Interviewer: The target is a DUF2241 domain-containing protein from Microbulbifer.

Target sequence: MNADIRLEELLRTSEPLLCADRCVFCTLQAEQLPVLAGQCLLLVCERDGYSAVLPRELAEREGLASNISLCRITLRQPLDQARAELLVALTSELAHAQITARLTSTPFGHHLFVPEHQAEDALRLLRAIGNRAQYC

Starting minibinder: DDDDDDNLGARRIRNRDGSPPFVAAYFEEDDDDDDDVADVTLFHLTDDGRLFVSELTLSRDLADELRAYFAGVSDEDRALARRLYDRYRQ

A model of the two together, with the target as the first chain:
Amino acid sequence: MNADIRLEELLRTSEPLLCADRCVFCTLQAEQLPVLAGQCLLLVCERDGYSAVLPRELAEREGLASNISLCRITLRQPLDQARAELLVALTSELAHAQITARLTSTPFGHHLFVPEHQAEDALRLLRAIGNRAQYC
Amino acid sequence: DDDDDDNLGARRIRNRDGSPPFVAAYFEEDDDDDDDVADVTLFHLTDDGRLFVSELTLSRDLADELRAYFAGVSDEDRALARRLYDRYRQ
Repeated sequence: MNADIRLEELLRTSEPLLCADRCVFCTLQAEQLPVLAGQCLLLVCERDGYSAVLPRELAEREGLASNISLCRITLRQPLDQARAELLVALTSELAHAQITARLTSTPFGHHLFVPEHQAEDALRLLRAIGNRAQYC
Repeated sequence: DDDDDDNLGARRIRNRDGSPPFVAAYFEEDDDDDDDVADVTLFHLTDDGRLFVSELTLSRDLADELRAYFAGVSDEDRALARRLYDRYRQ
């Protein structure tokens, strides 16, 4: 049954939440990990170093190279139970709305990182899609 | 018989709203498969020719589902996916 969850129903039950804090993408070196890794919102080991999402204020205090500010939107339902077409449907909706996003999954749900200036539009989109499930 | 790039897939998608009709996927090849996550890049080509890129960090299992979802791509669509990926890397 889990493989048949529609995007509308998934978003209705995931209760999208816009987190209050702002964050940025940064690159980190291995020597910074003992201090910073536990404070990263996302940490990816890559071939040439580490890509991280950090709270904006922390990145500023540490003097890390900055880029645009991001907001995090959380979805409580894990997509690892969802079929691939739901993930593609979600990213297609974001693309149609011209919203740039990075998505990562955890056992507890999914995190969507969007530019700060698109955050309210992204939240409205996700909630609008979920509201369509109520009116079937 | 196909291109030598098994890390590319594509699919034509029709949504209710006229969303991008073509989606390509690049599955990051990693010499070390010990990681329990995988990176996938999706390329959404819109009706007006713009390219939107989504970067996904997923469990290995979900990435494998995506790979299966994008499997069976035609030679023509794989070639388009390759061109989009090459532009992106530039």

Designer: All structures and outcomes here are expectations from a structure prediction model, not measurements, and real binding may differ.

Interviewer: Is the D17V/R50W candidate a stronger or weaker binder than the starting design?

Designer: Weaker, by prediction. In a binder loop, valine 17 reaches the target's H96, where aspartate had no steady partner. On strand 4, tryptophan 50 only grazes the target's Q98, as arginine did. Neither substitution can be blamed alone, and the starting design remains the parent.

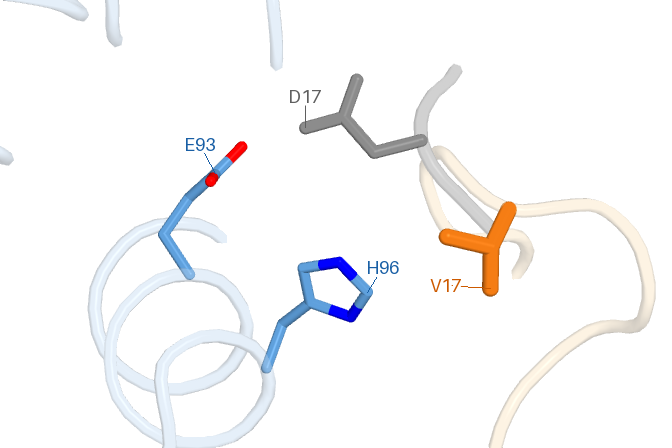
D17V near target E93 and H96, with the old side chain gray, the new one orange and target residues blue. The close-ups each come from a single predicted structure, whose polar contacts are dashed; the text counts only contacts that most of the models share.

Interviewer: If S19D is made, does binding suffer?

Designer: Yes, it is predicted to. This loop serine has no steady target contact, and aspartate merely brushes the target's H96. Small gains elsewhere leave the decline unexplained.

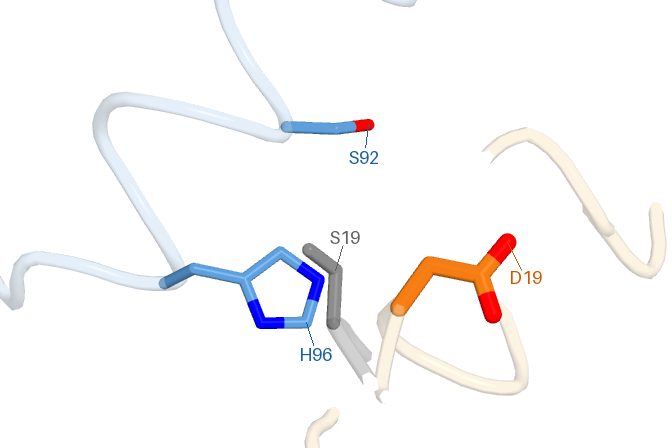
S19D with target S92 and H96.

Interviewer: I only have budget for improvements. Does P20N/L56W qualify?

Designer: It doesn't; predicted binding falls sharply, and the binder can't be placed reliably. In the parent, loop residue P20 is off the interface, while L56 on strand 4 lightly touches the target's T91 and L103. Tryptophan may be too bulky, or losing proline may loosen the loop.

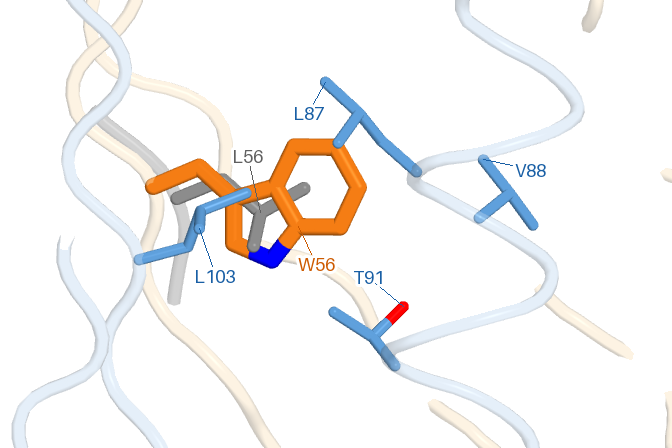
L56W with target L87, V88, T91 and L103.

Interviewer: Is D39Q/T46L stronger or weaker than the parent?

Designer: Stronger, in the model. Neither strand 3 position had a steady partner. Now glutamine 39 lies against the target's V44 and leucine 46 against its A95, while strand 4 gains contacts with target L42, Q98 and L103. Binder H44 loses a hydrogen bond to target T91. Covering more nonpolar surface probably helps, though the credit can't be divided. This becomes the parent.

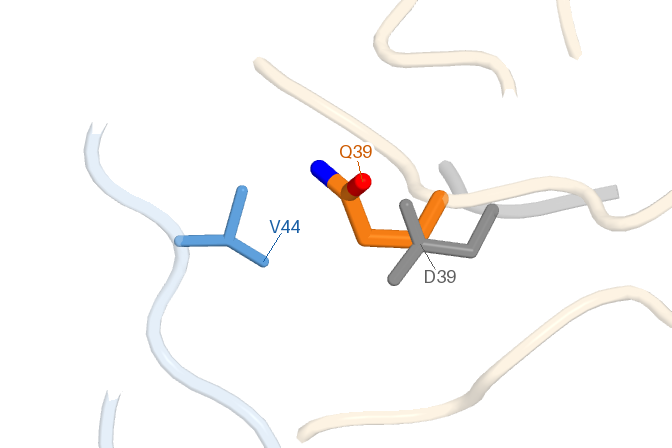
D39Q with target V44.

Interviewer: Would L56I hurt binding?

Designer: Yes, the prediction worsens. The binder's leucine spans target L87 and L103, whereas isoleucine keeps only L103, and neighboring binder L58 also loses L87. Branching nearer the backbone seems to fit this hydrophobic patch less well.

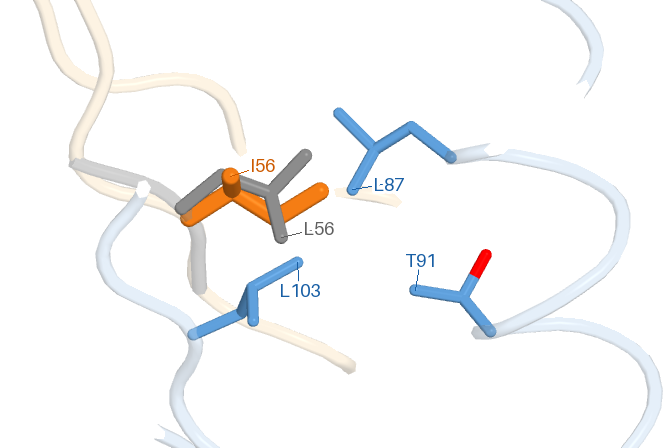
L56I with target L87, T91 and L103.

Interviewer: Does E65W earn a place in my budget?

Designer: No, computed binding drops steeply. E65, on the binder's helix, forms a salt bridge with target R83. Tryptophan gives that up to lie against target A84 and E85, while binder L62 loses target R83 and binder Y69 loses target A84. The charge pair likely helps seat the helix.

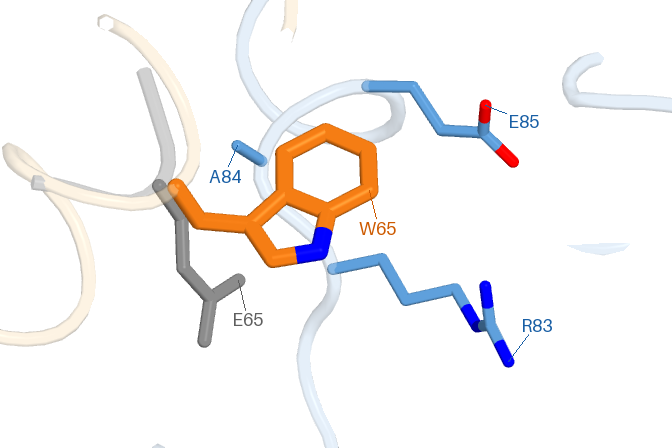
E65W with target R83, A84 and E85.

Interviewer: Is F52V a stronger or weaker binder?

Designer: Stronger, as modelled. On strand 4, phenylalanine touches the target's A95 and Q98, and valine keeps just A95. The contacts alone don't explain the gain, but a compact side chain that favors strands may sit more comfortably here. F52V joins the parent.

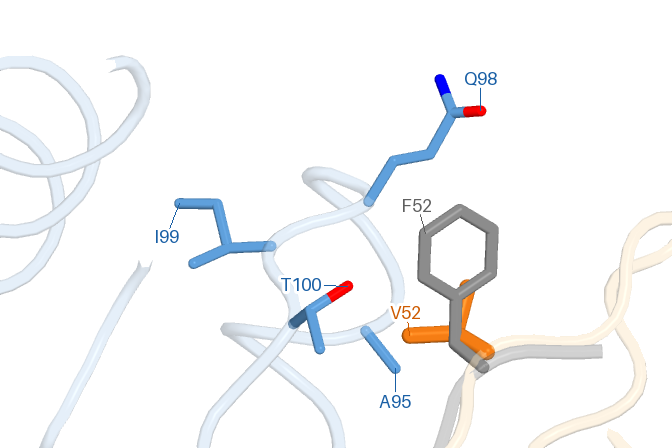
F52V with target A95, Q98, I99 and T100.

Interviewer: Does binding suffer with I13V?

Designer: No, it is expected to hold steady. The loop isoleucine only skims target V88 and S92, so valine gives up little by falling short of them. The parent stays.

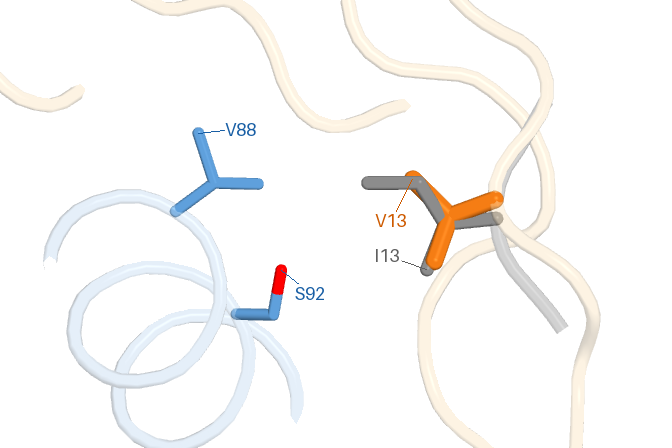
I13V with target V88 and S92.

Interviewer: Does L62F/L66F qualify as an improvement?

Designer: It doesn't; predicted binding goes down. Both helix positions touch more of the target: 62 adds A84 to R83 and L87, and 66 adds L87 and V88 to A84. However, binder L58 loses target L87, and the backbone of binder T57 loses its hydrogen bond to target T104. The rings may crowd the adjacent strand.

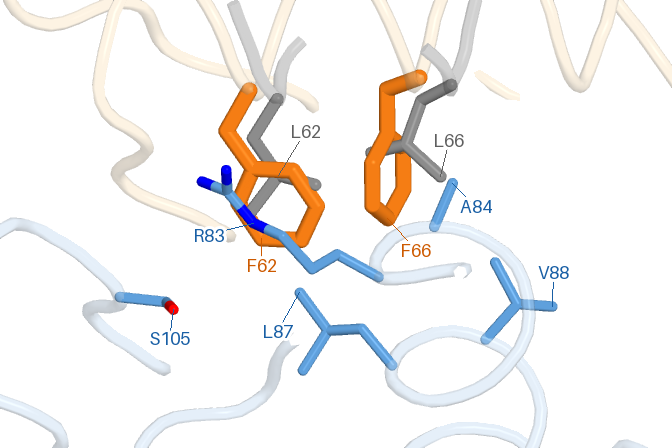
L62F/L66F with target R83, A84, L87, V88 and S105.

Interviewer: Is D30E/L66M stronger or weaker?

Designer: Neither; the prediction is about level. Loop position 30 stays off the interface. Methionine 66 extends from target A84 to L87 and V88, so a flexible hydrophobic chain appears tolerated without adding anything. The parent is unchanged.

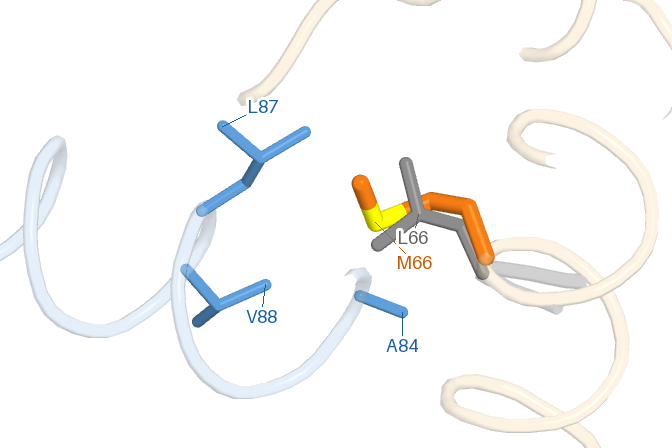
L66M with target A84, L87 and V88.

Interviewer: Would binding suffer with L45I/V52F?

Designer: Yes, in the model. Position 45 on strand 3 has no steady target contact either way. Phenylalanine 52 regains target Q98, but binder R50 loses it, and binder T57 loses its bond to target T104. That fits the earlier preference for valine, although L45I may contribute.

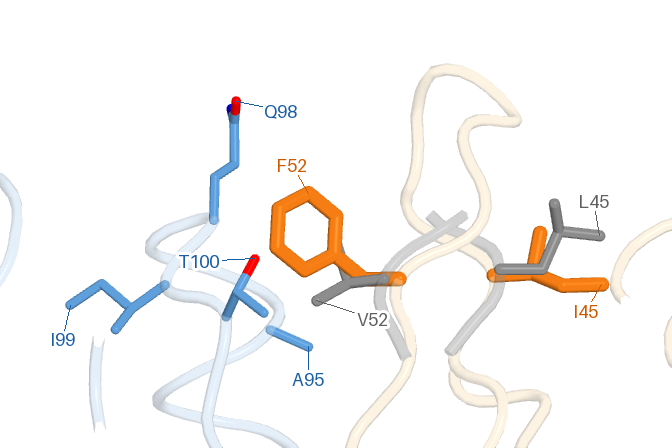
V52F/L45I with target A95, Q98, I99 and T100.

Interviewer: Is R16K/E55I worth my budget?

Designer: No, predicted binding is flat. Loop residue R16 sits near the target's R132, another positive charge; lysine avoids it but finds no partner. On strand 4, isoleucine 55 keeps glutamate's backbone hydrogen bonds to target A101 and L103 and its contact with R102. Such strand pairing probably depends little on the side chain.

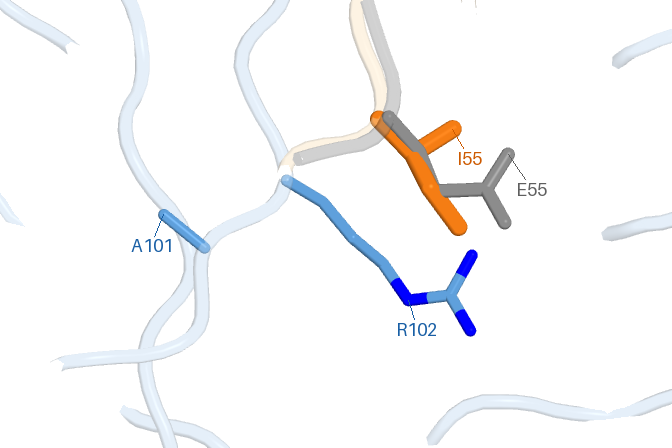
E55I with target A101 and R102.

Interviewer: Does L66E come out stronger or weaker than the parent?

Designer: Much weaker, by prediction. Glutamate still touches target A84, as leucine did, and even hydrogen-bonds to its backbone, but binder T57 loses its bond to target T104. Placing a charge in this nonpolar patch likely costs more than a hydrogen bond repays.

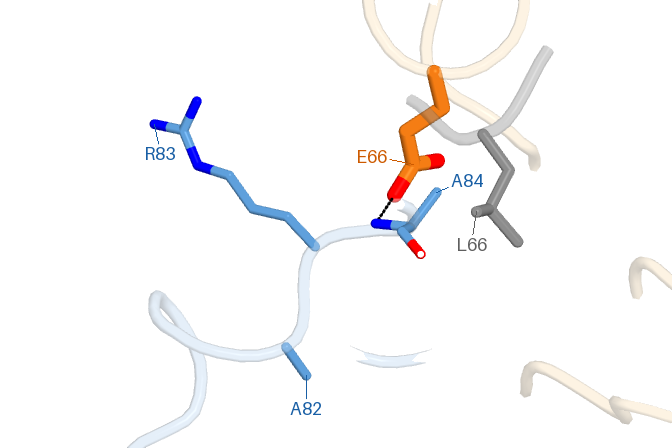
L66E, with the old binder overlaid on the new pose, beside target A82, R83 and A84.

Interviewer: If R16L is made, does binding suffer?

Designer: No, it is predicted to improve. Instead of facing the like charge of target R132, leucine nestles against target D4, E93 and I129, and its backbone hydrogen-bonds to E93. Binder N15 and D17 gain hydrogen bonds to target S92 and H96 respectively, though strand 3 loosens slightly. Since the lysine candidate also avoids R132 without benefit, the new packing probably matters beyond relieving repulsion. This is the new parent.

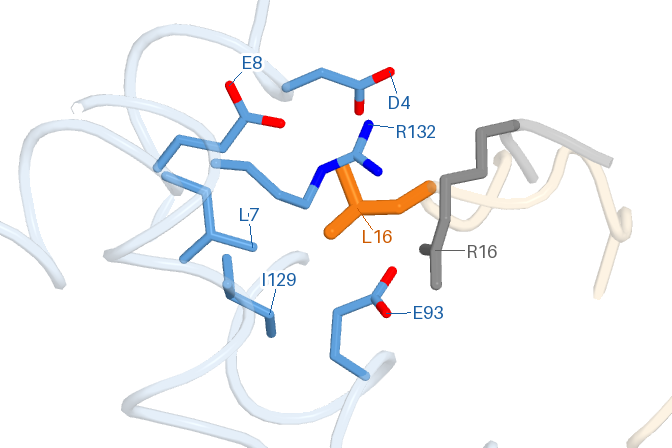
R16L with target D4, L7, E8, E93, I129 and R132.

Interviewer: Does E28P make the cut?

Designer: It doesn't; computed binding is about the same. Proline removes a loop charge near the target's similarly negative E46 but makes no contact, and binder L56 loses target L87. Any relief may be small or offset.

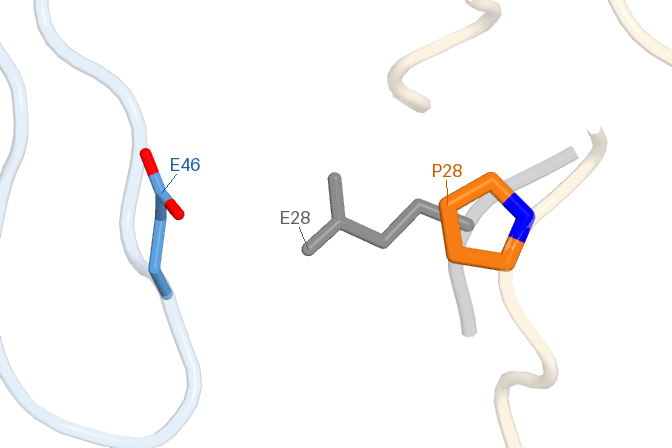
E28P with target E46.

Interviewer: Is N15A/R50K stronger or weaker?

Designer: Weaker, the model suggests. Binder N15 hydrogen-bonds to target S92 and rests against H96, while alanine just brushes H96. Lysine 50 preserves arginine's hydrogen bond and contact with target Q98, so suspicion falls on position 15.

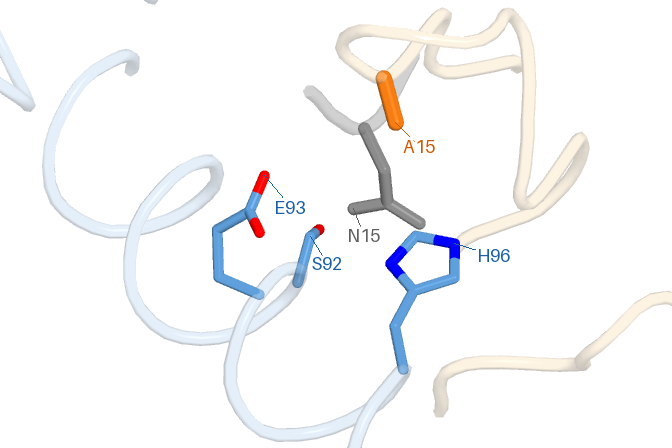
N15A with target S92, E93 and H96.

Interviewer: Would N15A alone hurt binding?

Designer: Yes, predicted binding falls without R50K too. Alanine holds neither target S92 nor H96. Binder L16 also loses target I129, and binder D17 loses target H96, despite gains on strand 3. Asparagine seems to help position the whole loop.

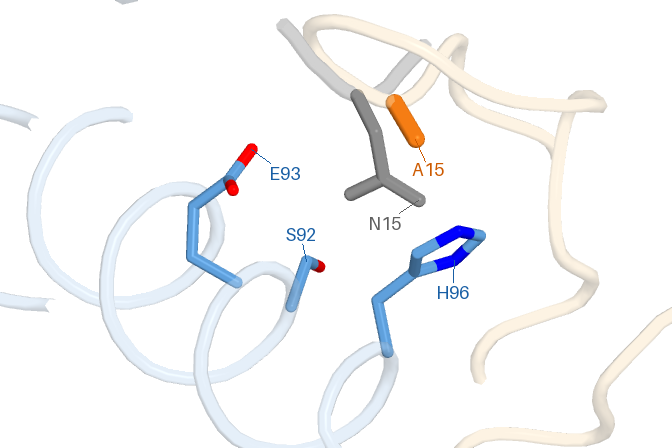
N15A alone with target S92, E93 and H96.

Interviewer: Does P21I qualify for the budget?

Designer: No, expected binding is level. Either loop residue only grazes target S92. Binder N15 loses its hydrogen bond to S92, while binder H44 gains bonds to target T91 and the S92 backbone, perhaps an even trade.

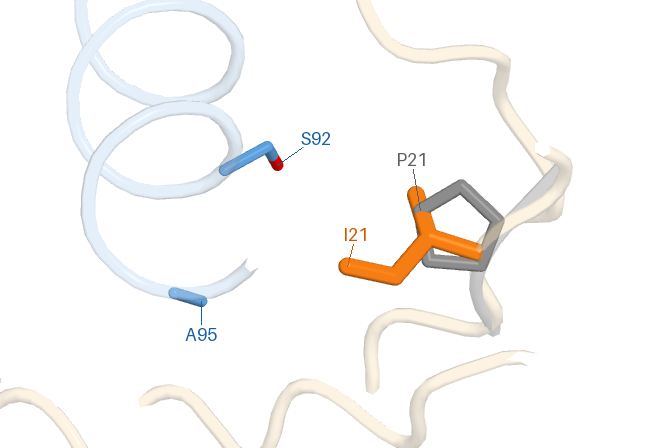
P21I with target S92 and A95.

Interviewer: Which design is best overall?

Designer: The one carrying R16L/D39Q/T46L/F52V. It is predicted to bind far better than the start, with a confidently modelled interface.

Its sequence: DDDDDDNLGARRIRNLDGSPPFVAAYFEEDDDDDDDVAQVTLFHLLDDGRLVVSELTLSRDLADELRAYFAGVSDEDRALARRLYDRYRQ

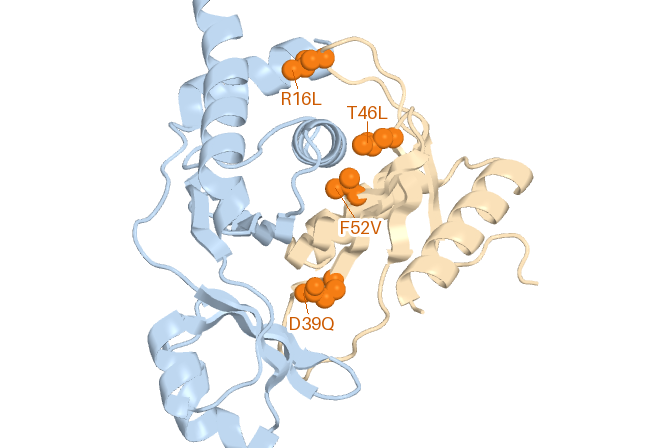
The final complex, with the target pale blue, the binder pale orange and side chains that differ from the start as orange spheres.

Interviewer: What does this target want from a binder?

Designer: The predictions favor an edge strand whose backbone, at binder positions 55 and 57, pairs with target A101 and L103. Beside it, they favor leucine at 56 against target L87 and L103, and compact valine at 52 by target A95. Q39 and L46 help as a pair, although only Q39 keeps a steady contact in the final model.

On the binder's helix, they favor an acidic 65 facing target R83, and leucine-sized hydrophobic residues at 62 and 66, alongside Y69 and F70, covering target A84, L87 and V88. In the loop, they favor leucine at 16 toward target I129, flanked by polar N15 and D17 at target S92 and H96.

They disfavor a charge at 66, alanine at 15, isoleucine at 56, tryptophan at 65, and phenylalanine at 52 or at 62 and 66 together. Extra contacts from a bigger side chain often come at the expense of its neighbors' contacts.